The target is a DUF3224 domain-containing protein from Planctomycetota.

Target sequence: MLTLCLFCINYLAASEVQAAKVMTLEGKGTVVKEKGMERIHVSGTVKGYINGTFVWEETHAGASGAGNASERGEITITGEDGYTLILKFTGKASMQNVSGGATESATGSFSYLDGTGPWRGRLPSGTYTKAGVFKGDSVELSMTLTVESE

Starting minibinder sequence: SEKERIIEEILRFLEKYKDEDPVVRDLYEFFMNFLEDFLEVASPEELRGLLEYFQREYEISLERQRARQ

The two are predicted to dock like this:
Amino acid sequence: MLTLCLFCINYLAASEVQAAKVMTLEGKGTVVKEKGMERIHVSGTVKGYINGTFVWEETHAGASGAGNASERGEITITGEDGYTLILKFTGKASMQNVSGGATESATGSFSYLDGTGPWRGRLPSGTYTKAGVFKGDSVELSMTLTVESE
Amino acid sequence: SEKERIIEEILRFLEKYKDEDPVVRDLYEFFMNFLEDFLEVASPEELRGLLEYFQREYEISLERQRARQ
Repeated sequence: MLTLCLFCINYLAASEVQAAKVMTLEGKGTVVKEKGMERIHVSGTVKGYINGTFVWEETHAGASGAGNASERGEITITGEDGYTLILKFTGKASMQNVSGGATESATGSFSYLDGTGPWRGRLPSGTYTKAGVFKGDSVELSMTLTVESE
Repeated sequence: SEKERIIEEILRFLEKYKDEDPVVRDLYEFFMNFLEDFLEVASPEELRGLLEYFQREYEISLERQRARQ
């Protein structure tokens, strides 16, 4: 009885920790336009699964204005513990024109590219969602990353 | 047509290296998932820009591989 209760408690605690394998990234940055592409560089803070800072570097390609787009790039996360995690990502975005700019809704996947210390044994991968607000050459991004494997 | 030739050149480049270089494999998927609307409305100049981007990414990948040796 007691041993079974301890397993149930540990299972519930582990399940709650697994459900907390989510981190939010919020930041600001710039857009540089090229032929048929946009380069996006955003930095900011990450909270949750990792607490620290991030840099999101993206190549975004699609039709002008509203419509579908394809994206790929790298995410560099520096934790408060000093360890670095580099992820690569690929996804699809939907762009909509709004007053004064555009909004973005995107989803995709990420996988481990490189890292220091304990990250080299964990190799996290998963999925992301992204919301973006574009005004001129400025962008604000909000992402949710869910680690689904490590 | 000029557009069709550039698209064929892009595919030839990507398919040549996609099984040898994981970055080119990612670029191939990026291009194959490329928006249908964009490919129909893209200018030849925009498609050449994309080809140049893919070639540069492959060159960077090769430089990274050599740096690890």

All structures and outcomes described here are a model's predictions, and none has been tested by experiment.

## Round 1: Phe38 and Glu45

Binder Phe38, which rests on the target's Gly62 and Ala63, changes to Leu, and Glu45, which lies against target Lys35, changes to Tyr. By the model, this variant is less likely to bind than the starting design, which remains the incumbent. Tyr45 still meets Lys35, but Leu38 only grazes target Ala61, and binder Asn33 leaves target Lys92. Reduced packing may explain the decline, though either substitution could be responsible.

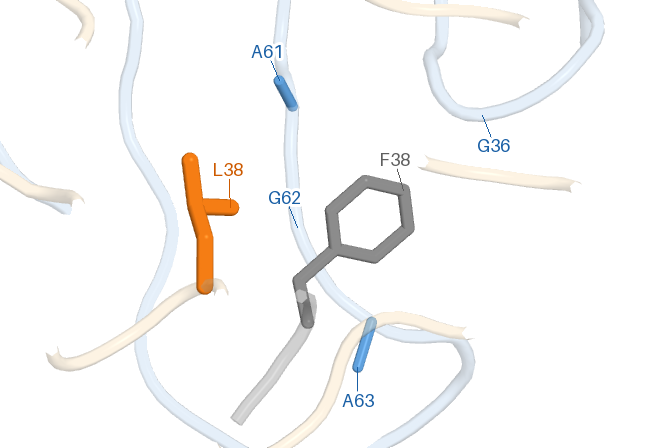
Phe38 to Leu near target Ala61, Gly62 and Ala63, with the old side chain gray, the new one orange and target residues blue. Here and below, any dashes link polar atoms that lie close in one sampled model; the text counts only contacts that most of the models share.

## Round 2: Glu45 and Tyr53

Glu45, beside target Lys35, becomes Asp, and Tyr53 becomes Gln. The tyrosine, on the binder's third helix, lies against target Met37, Arg39 and Thr59 and hydrogen bonds to Thr59 and Arg72. The model finds the variant far less likely to bind and cannot place it reliably. Glutamine can hydrogen bond but lacks the ring's broad surface, a plausible cause that this pair does not isolate.

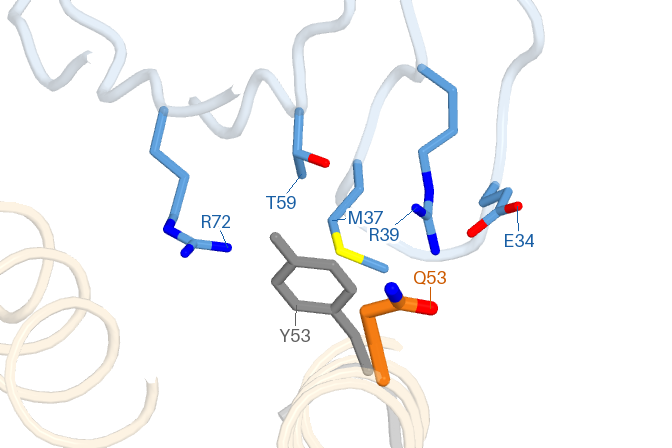
Tyr53 to Gln, overlaid on the earlier pose, with target Met37, Arg39, Thr59 and Arg72.

## Round 3: Phe30 and Glu45

Phe30, on the second helix, changes to Arg, and Glu45 to Ile. The phenylalanine covers target Ala61, Ser70, Glu71 and Arg72, while the glutamate touches Lys35. Binding becomes far less likely by the model, and no dependable pose emerges. Arg30 would bring positive charge close to target Arg72, although Ile45 may also contribute.

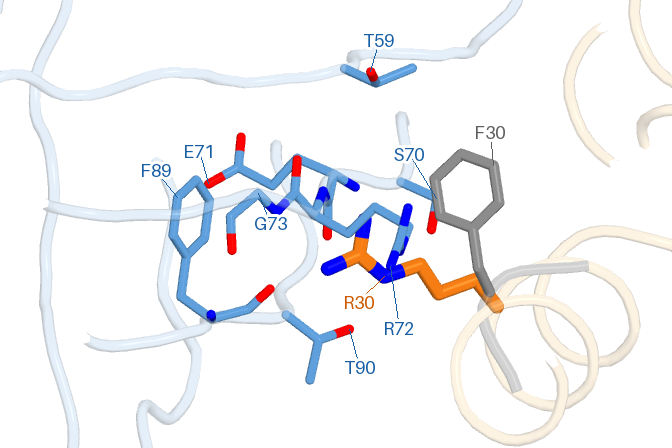
Phe30 to Arg, overlaid on the earlier pose, with target Ser70, Glu71 and Arg72.

## Round 4: Glu45 and Leu50

Glu45, against target Lys35, becomes Asp, and Leu50, against target Met37, becomes Ile. The model rates this design far more likely to bind, and it becomes the incumbent. Ile50 contacts target Gly36 as well as Met37, while Asp45 only brushes Lys35. Binder Asp37 gains a hydrogen bond to the backbone of target Asn68, and binder Asp26 loses its salt bridge to Lys88. Branched isoleucine may fit this loop edge better. Because Asp45 is tolerated here, Gln53 is the likelier cause of the decline in round 2.

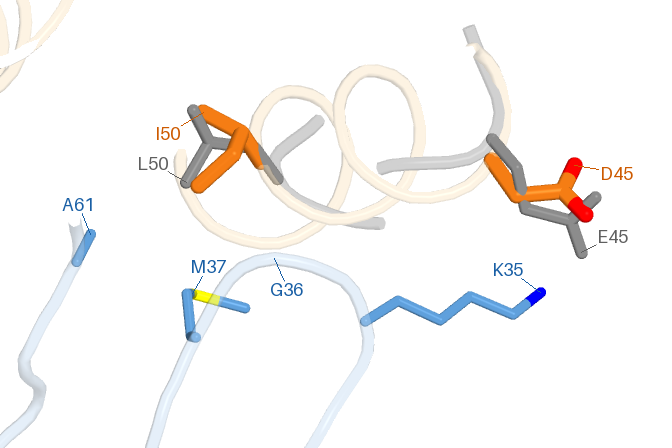
Leu50 to Ile and Glu45 to Asp, with target Lys35, Gly36 and Met37.

## Round 5: Asp26 and Asn33

Asp26, currently without a steady partner, changes to Ser, and Asn33, which touches target Lys92, changes to Phe. The variant is far less likely to bind by the model, which settles on no clear pose. A bulky ring may crowd Lys92, or the lost negative charge may matter.

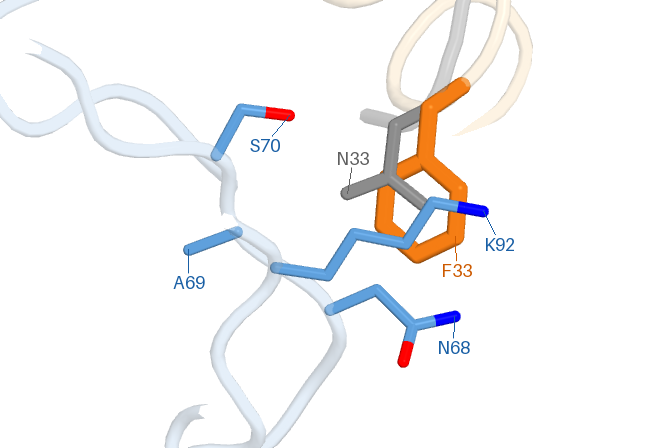
Asn33 to Phe, overlaid on the earlier pose, with target Asn68, Ser70 and Lys92.

## Round 6: Gly49

Gly49, in faint contact with target Lys35 and Met37, becomes Asn. By the model, binding is less likely than for the incumbent. Asn49 rests on Lys35 and hydrogen bonds to its backbone, but neighboring binder Ile50 loses target Gly36. The new side chain may gain its contact at its neighbor's expense.

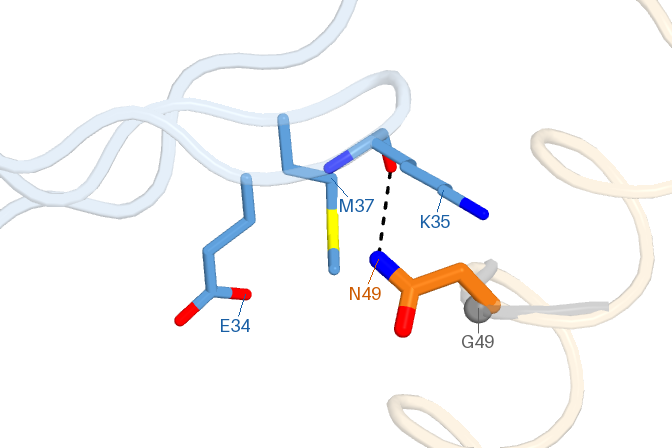
Gly49 to Asn, with target Glu34, Lys35 and Met37.

## Round 7: Asp45

Asp45, which skims target Lys35, reverts to Glu. The model judges the variant about as likely to bind, so Asp45 stays. Glutamate makes the same marginal contact. Either acid apparently serves, which points to Ile50 as the source of the gain in round 4.

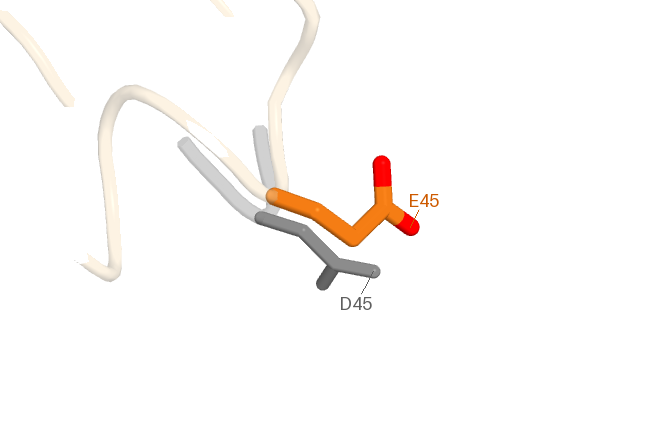
Asp45 to Glu, with no target residue near enough to be drawn.

## Round 8: Phe34 and Glu57

Phe34, spread over target Ala61, Gly62, Ala69 and Ser70, changes to His. Glu57, which forms a salt bridge with target Arg72, changes to Gln. The model considers binding far less likely and yields no trustworthy complex. The pair makes a hydrophobic contact more polar and removes a charge partner for Arg72, and either change could be costly.

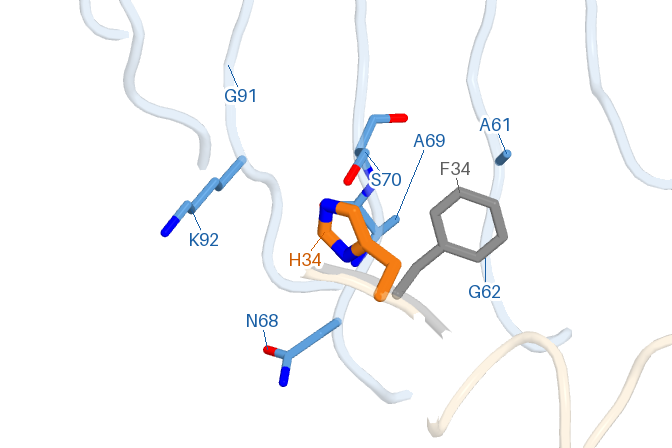
Phe34 to His, overlaid on the earlier pose, with target Ala61, Gly62, Ala69 and Ser70.

## Round 9: Phe38

Phe38, now resting on target Gly62, becomes Asn. This design is more likely to bind by the model and takes over as incumbent. Asn38 touches target Ala63 and hydrogen bonds to the backbones of Ala63 and Asn68. Binder Asp26 regains its salt bridge with target Lys88 and binder Glu29 reaches Thr90, while Phe34 loses Ala69 and Ser70 and Asp37 loses its bond to Asn68. A small amide probably suits the exposed loop backbone better than a large nonpolar group.

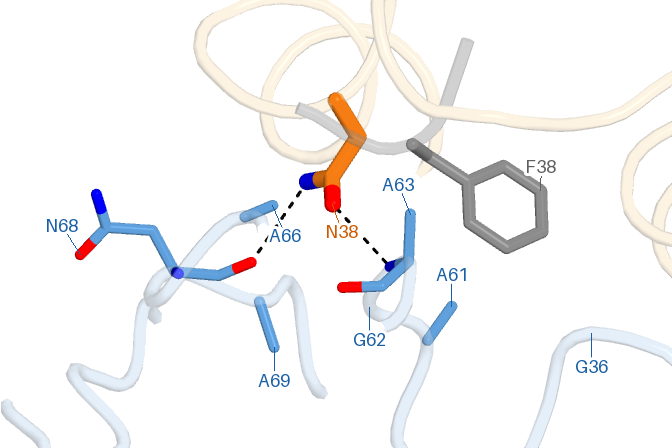
Phe38 to Asn, with target Gly62, Ala63 and Asn68.

## Round 10: Ile50

Ile50, against target Met37, reverts to Leu. The modelled likelihood of binding is essentially unchanged, and Ile50 is retained. Leu50 lightly touches target Lys35, Gly36, Met37 and Ala61, while binder Asn38 and Val41 lose Ala63. Isoleucine's earlier advantage thus seems to depend on its surroundings, which now include Asn38.

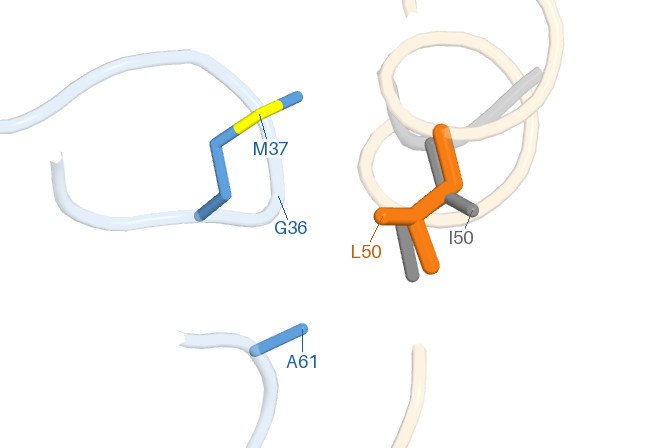
Ile50 to Leu, with target Gly36, Met37 and Ala61.

## Round 11: Asp26 and Glu46

Asp26, paired with target Lys88, changes to Glu, and Glu46, against target Gly36, changes to Arg. The model makes this variant less likely to bind. Glu26 forms salt bridges with target Arg72 and Lys88, and Arg46 hydrogen bonds to the backbones of Gly36 and Gly62. However, binder Glu29 loses Thr90, Phe30 loses Thr59, and Asn38 loses its bond to Ala63. The longer side chains may displace the second helix enough to outweigh the added polar contacts.

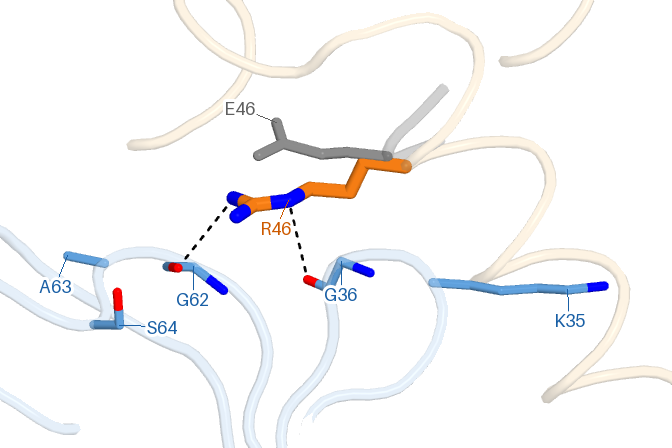
Glu46 to Arg, with target Gly36, Gly62 and Ala63.

## Round 12: Glu36

Glu36, the binder's salt-bridge partner for target Lys92, becomes Trp. Binding is far less likely, according to the model. Trp36 hardly reaches Lys92, and binder Phe30 loses target Thr59. This position appears to need negative charge more than bulk.

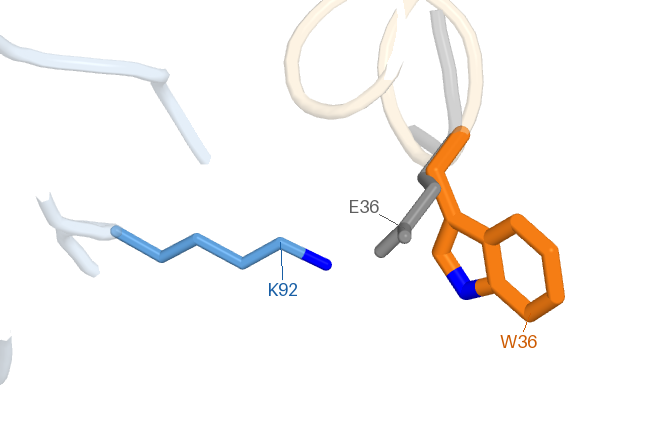
Glu36 to Trp, with target Lys92.

## Round 13: Ile50

Ile50, in contact with target Met37, changes to Asn. By the model, the result is less likely to bind than the incumbent. Asn50 keeps the contact, while binder Phe30 trades target Thr59 for Met37. A polar amide is presumably a poorer partner for methionine than isoleucine or leucine is.

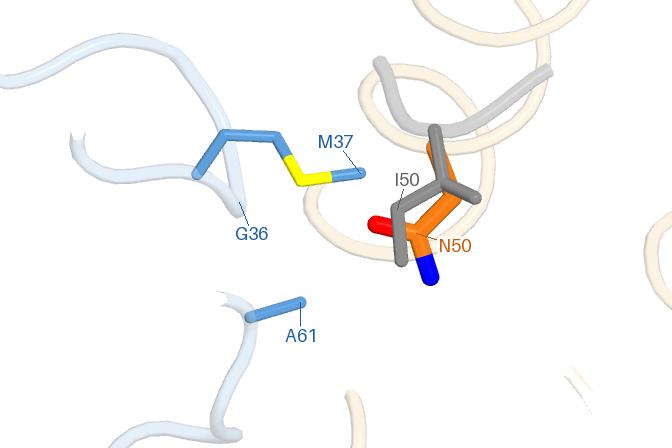
Ile50 to Asn, with target Gly36, Met37 and Ala61.

## Round 14: Phe30 and Glu57

Phe30 becomes Asn, and Glu57, salt-bridged to target Arg72, becomes Arg. The phenylalanine spans target Thr59, Ala61 and Ser70 through Arg72, with a backbone hydrogen bond to Ser70. The model finds binding far less likely and leaves the pose uncertain. Losing the ring and setting like charges together at Arg72 are both plausible causes.

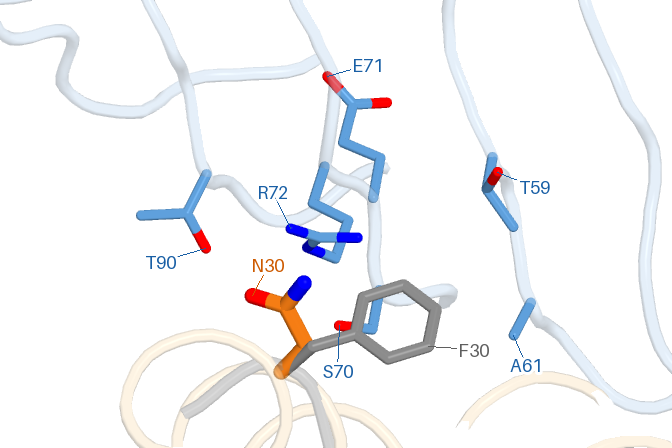
Phe30 to Asn, overlaid on the earlier pose, with target Thr59, Ala61, Ser70 and Arg72.

## Round 15: Asp37 and Gly49

Asp37, against target Asn68, changes to Glu, and Gly49, grazing target Lys35 and Met37, changes to Ala. The variant is about as likely to bind by the model, and neither substitution is kept. Glu37 hydrogen bonds to Asn68, Ala49 rests on Lys35, and binder Glu29 gains a bond to target Thr90. Among the losses are binder Glu52's salt bridge with Lys35 and Asn38's packing against Ala63, so the changes may simply cancel.

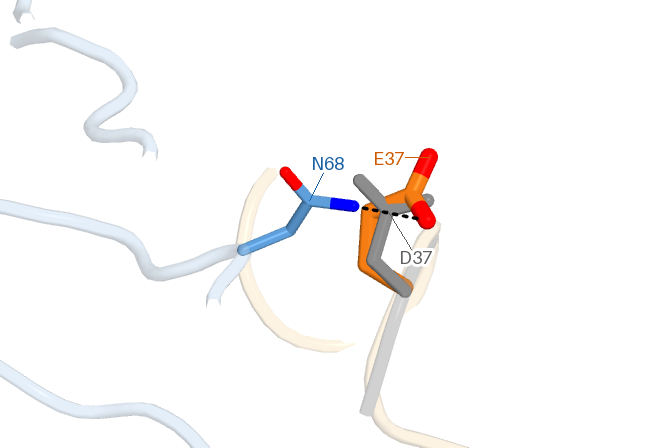
Asp37 to Glu, with target Asn68.

## Round 16: Glu36 and Asp37

Glu36, paired with target Lys92, becomes Lys, and Asp37, beside target Asn68, becomes Glu. The model rates the variant far less likely to bind. Glu37 again bonds to Asn68, but Lys36 finds no steady partner, and binder Asp26, Glu29 and Phe30 each lose packing. Since Glu37 was tolerated in round 15, the charge reversal opposite Lys92 is the likelier cause.

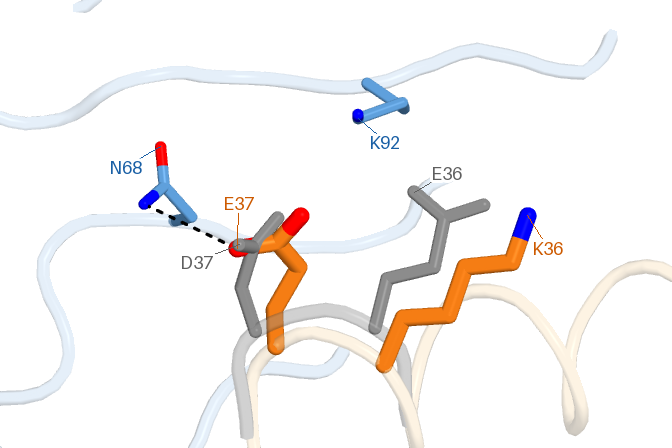
Glu36 to Lys and Asp37 to Glu, with target Lys92 and Asn68.

## Round 17: Phe30

Phe30, covering target Thr59, Ala61 and Ser70 through Arg72, changes to Met. By the model, binding is far less likely. Met30 keeps most of these contacts but misses Ala61, while binder Asp26 no longer lies against Lys88, nor Val41 against Ala63. Hydrophobicity alone seems insufficient, and this patch probably needs a flat, rigid ring.

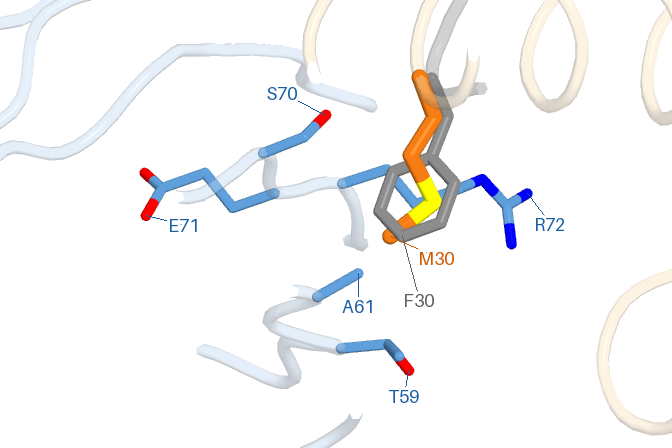
Phe30 to Met, with target Thr59, Ala61, Ser70, Glu71 and Arg72.

## Round 18: Gly49 and Ile50

Gly49, lightly touching target Lys35 and Met37, becomes Asn, and Ile50, against Met37, becomes Leu. The design is more likely to bind by the model and replaces the incumbent. Asn49 rests on Lys35 and bonds to its backbone, and Leu50 holds Met37. Binder Asp26 reaches target Thr90, and Glu29 and Asp37 gain hydrogen bonds to Thr90 and Asn68, although Asn38 and Val41 lose Ala63. Neither substitution helped alone, so leucine may accommodate Asn49 better than isoleucine does. However, the earlier test of Asn49 had Phe38 in place, which could also account for the difference.

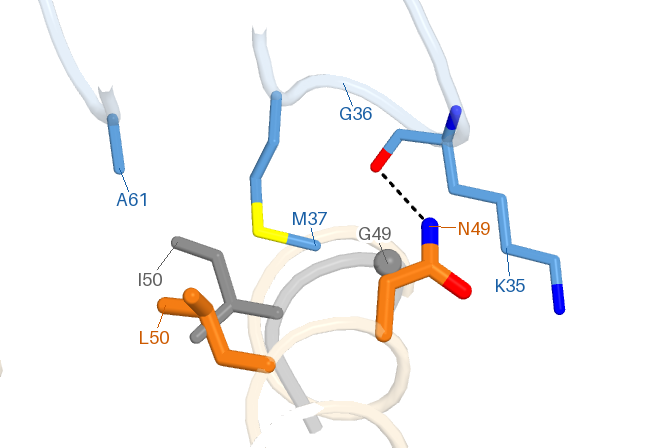
Gly49 to Asn and Ile50 to Leu, with target Lys35, Gly36 and Met37.

## Round 19: Asp26

Asp26, which lies against target Lys88 and Thr90 and forms a salt bridge with the lysine, changes to Tyr. The model finds this variant far less likely to bind. Tyr26 extends over target Lys88, Phe89 and Thr90 and hydrogen bonds to Ser111. The binder regains its Ala63 contacts, but Glu29 and Asp37 lose their hydrogen bonds and Phe30 loses target Thr59. The ring's added surface apparently cannot make up for the lost charge pair and the disturbance along the helix.

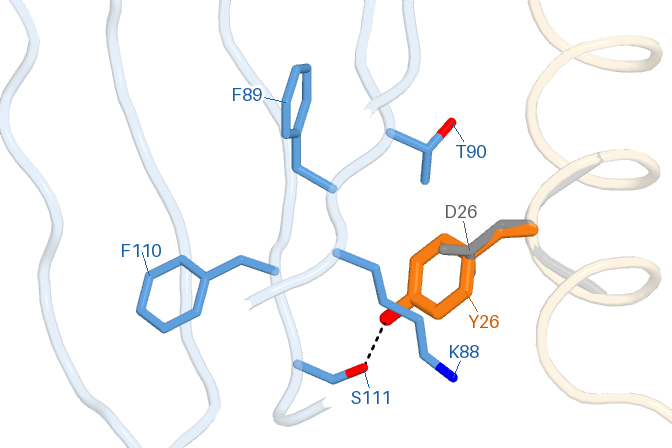
Asp26 to Tyr, with target Lys88, Phe89, Thr90 and Ser111.

## The resulting design

The best design is that of round 18: SEKERIIEEILRFLEKYKDEDPVVRDLYEFFMNFLEDNLEVASPDELRNLLEYFQREYEISLERQRARQ

It differs from the start by Phe38 to Asn, Glu45 to Asp and Gly49 to Asn, with position 50 back at Leu. By the model, it is far more likely to bind than the starting design, and its interface is predicted with confidence.

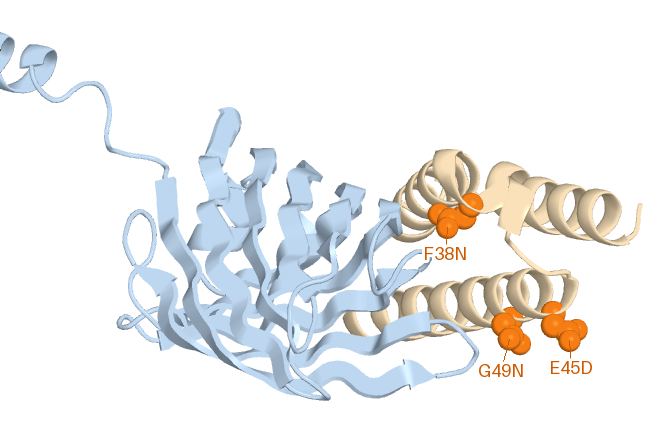
The whole final complex, with the target pale blue, the binder pale orange and side chains that differ from the start as orange spheres.

## What the predictions favor

The predictions favor an aromatic center, with binder Phe30 over target Thr59, Ala61 and Ser70 through Arg72, Phe34 on Ala61 and Gly62, and Tyr53 across Met37, Arg39, Thr59 and Arg72. The evidence is firmest for Phe30, since the others were changed only in pairs. Position 50 suits Leu or Ile against target Met37.

Around this center, they favor acids facing the target's basic residues: Glu36 at Lys92, Asp26 at Lys88 and, less directly tested, Glu57 at Arg72. Amides suit the loop edges. Asn49 bonds to the backbone of target Lys35 and helps in the company of Leu50 and Asn38, while Asn38 outperforms Phe even though its own loop contacts do not persist. Position 45 accepts either Asp or Glu.

The predictions argue against replacing the central rings, making position 50 polar, reversing the acidic charges, or putting bulky aromatics at positions 26 and 36. A new contact is no assurance of progress, particularly when neighboring residues give up theirs.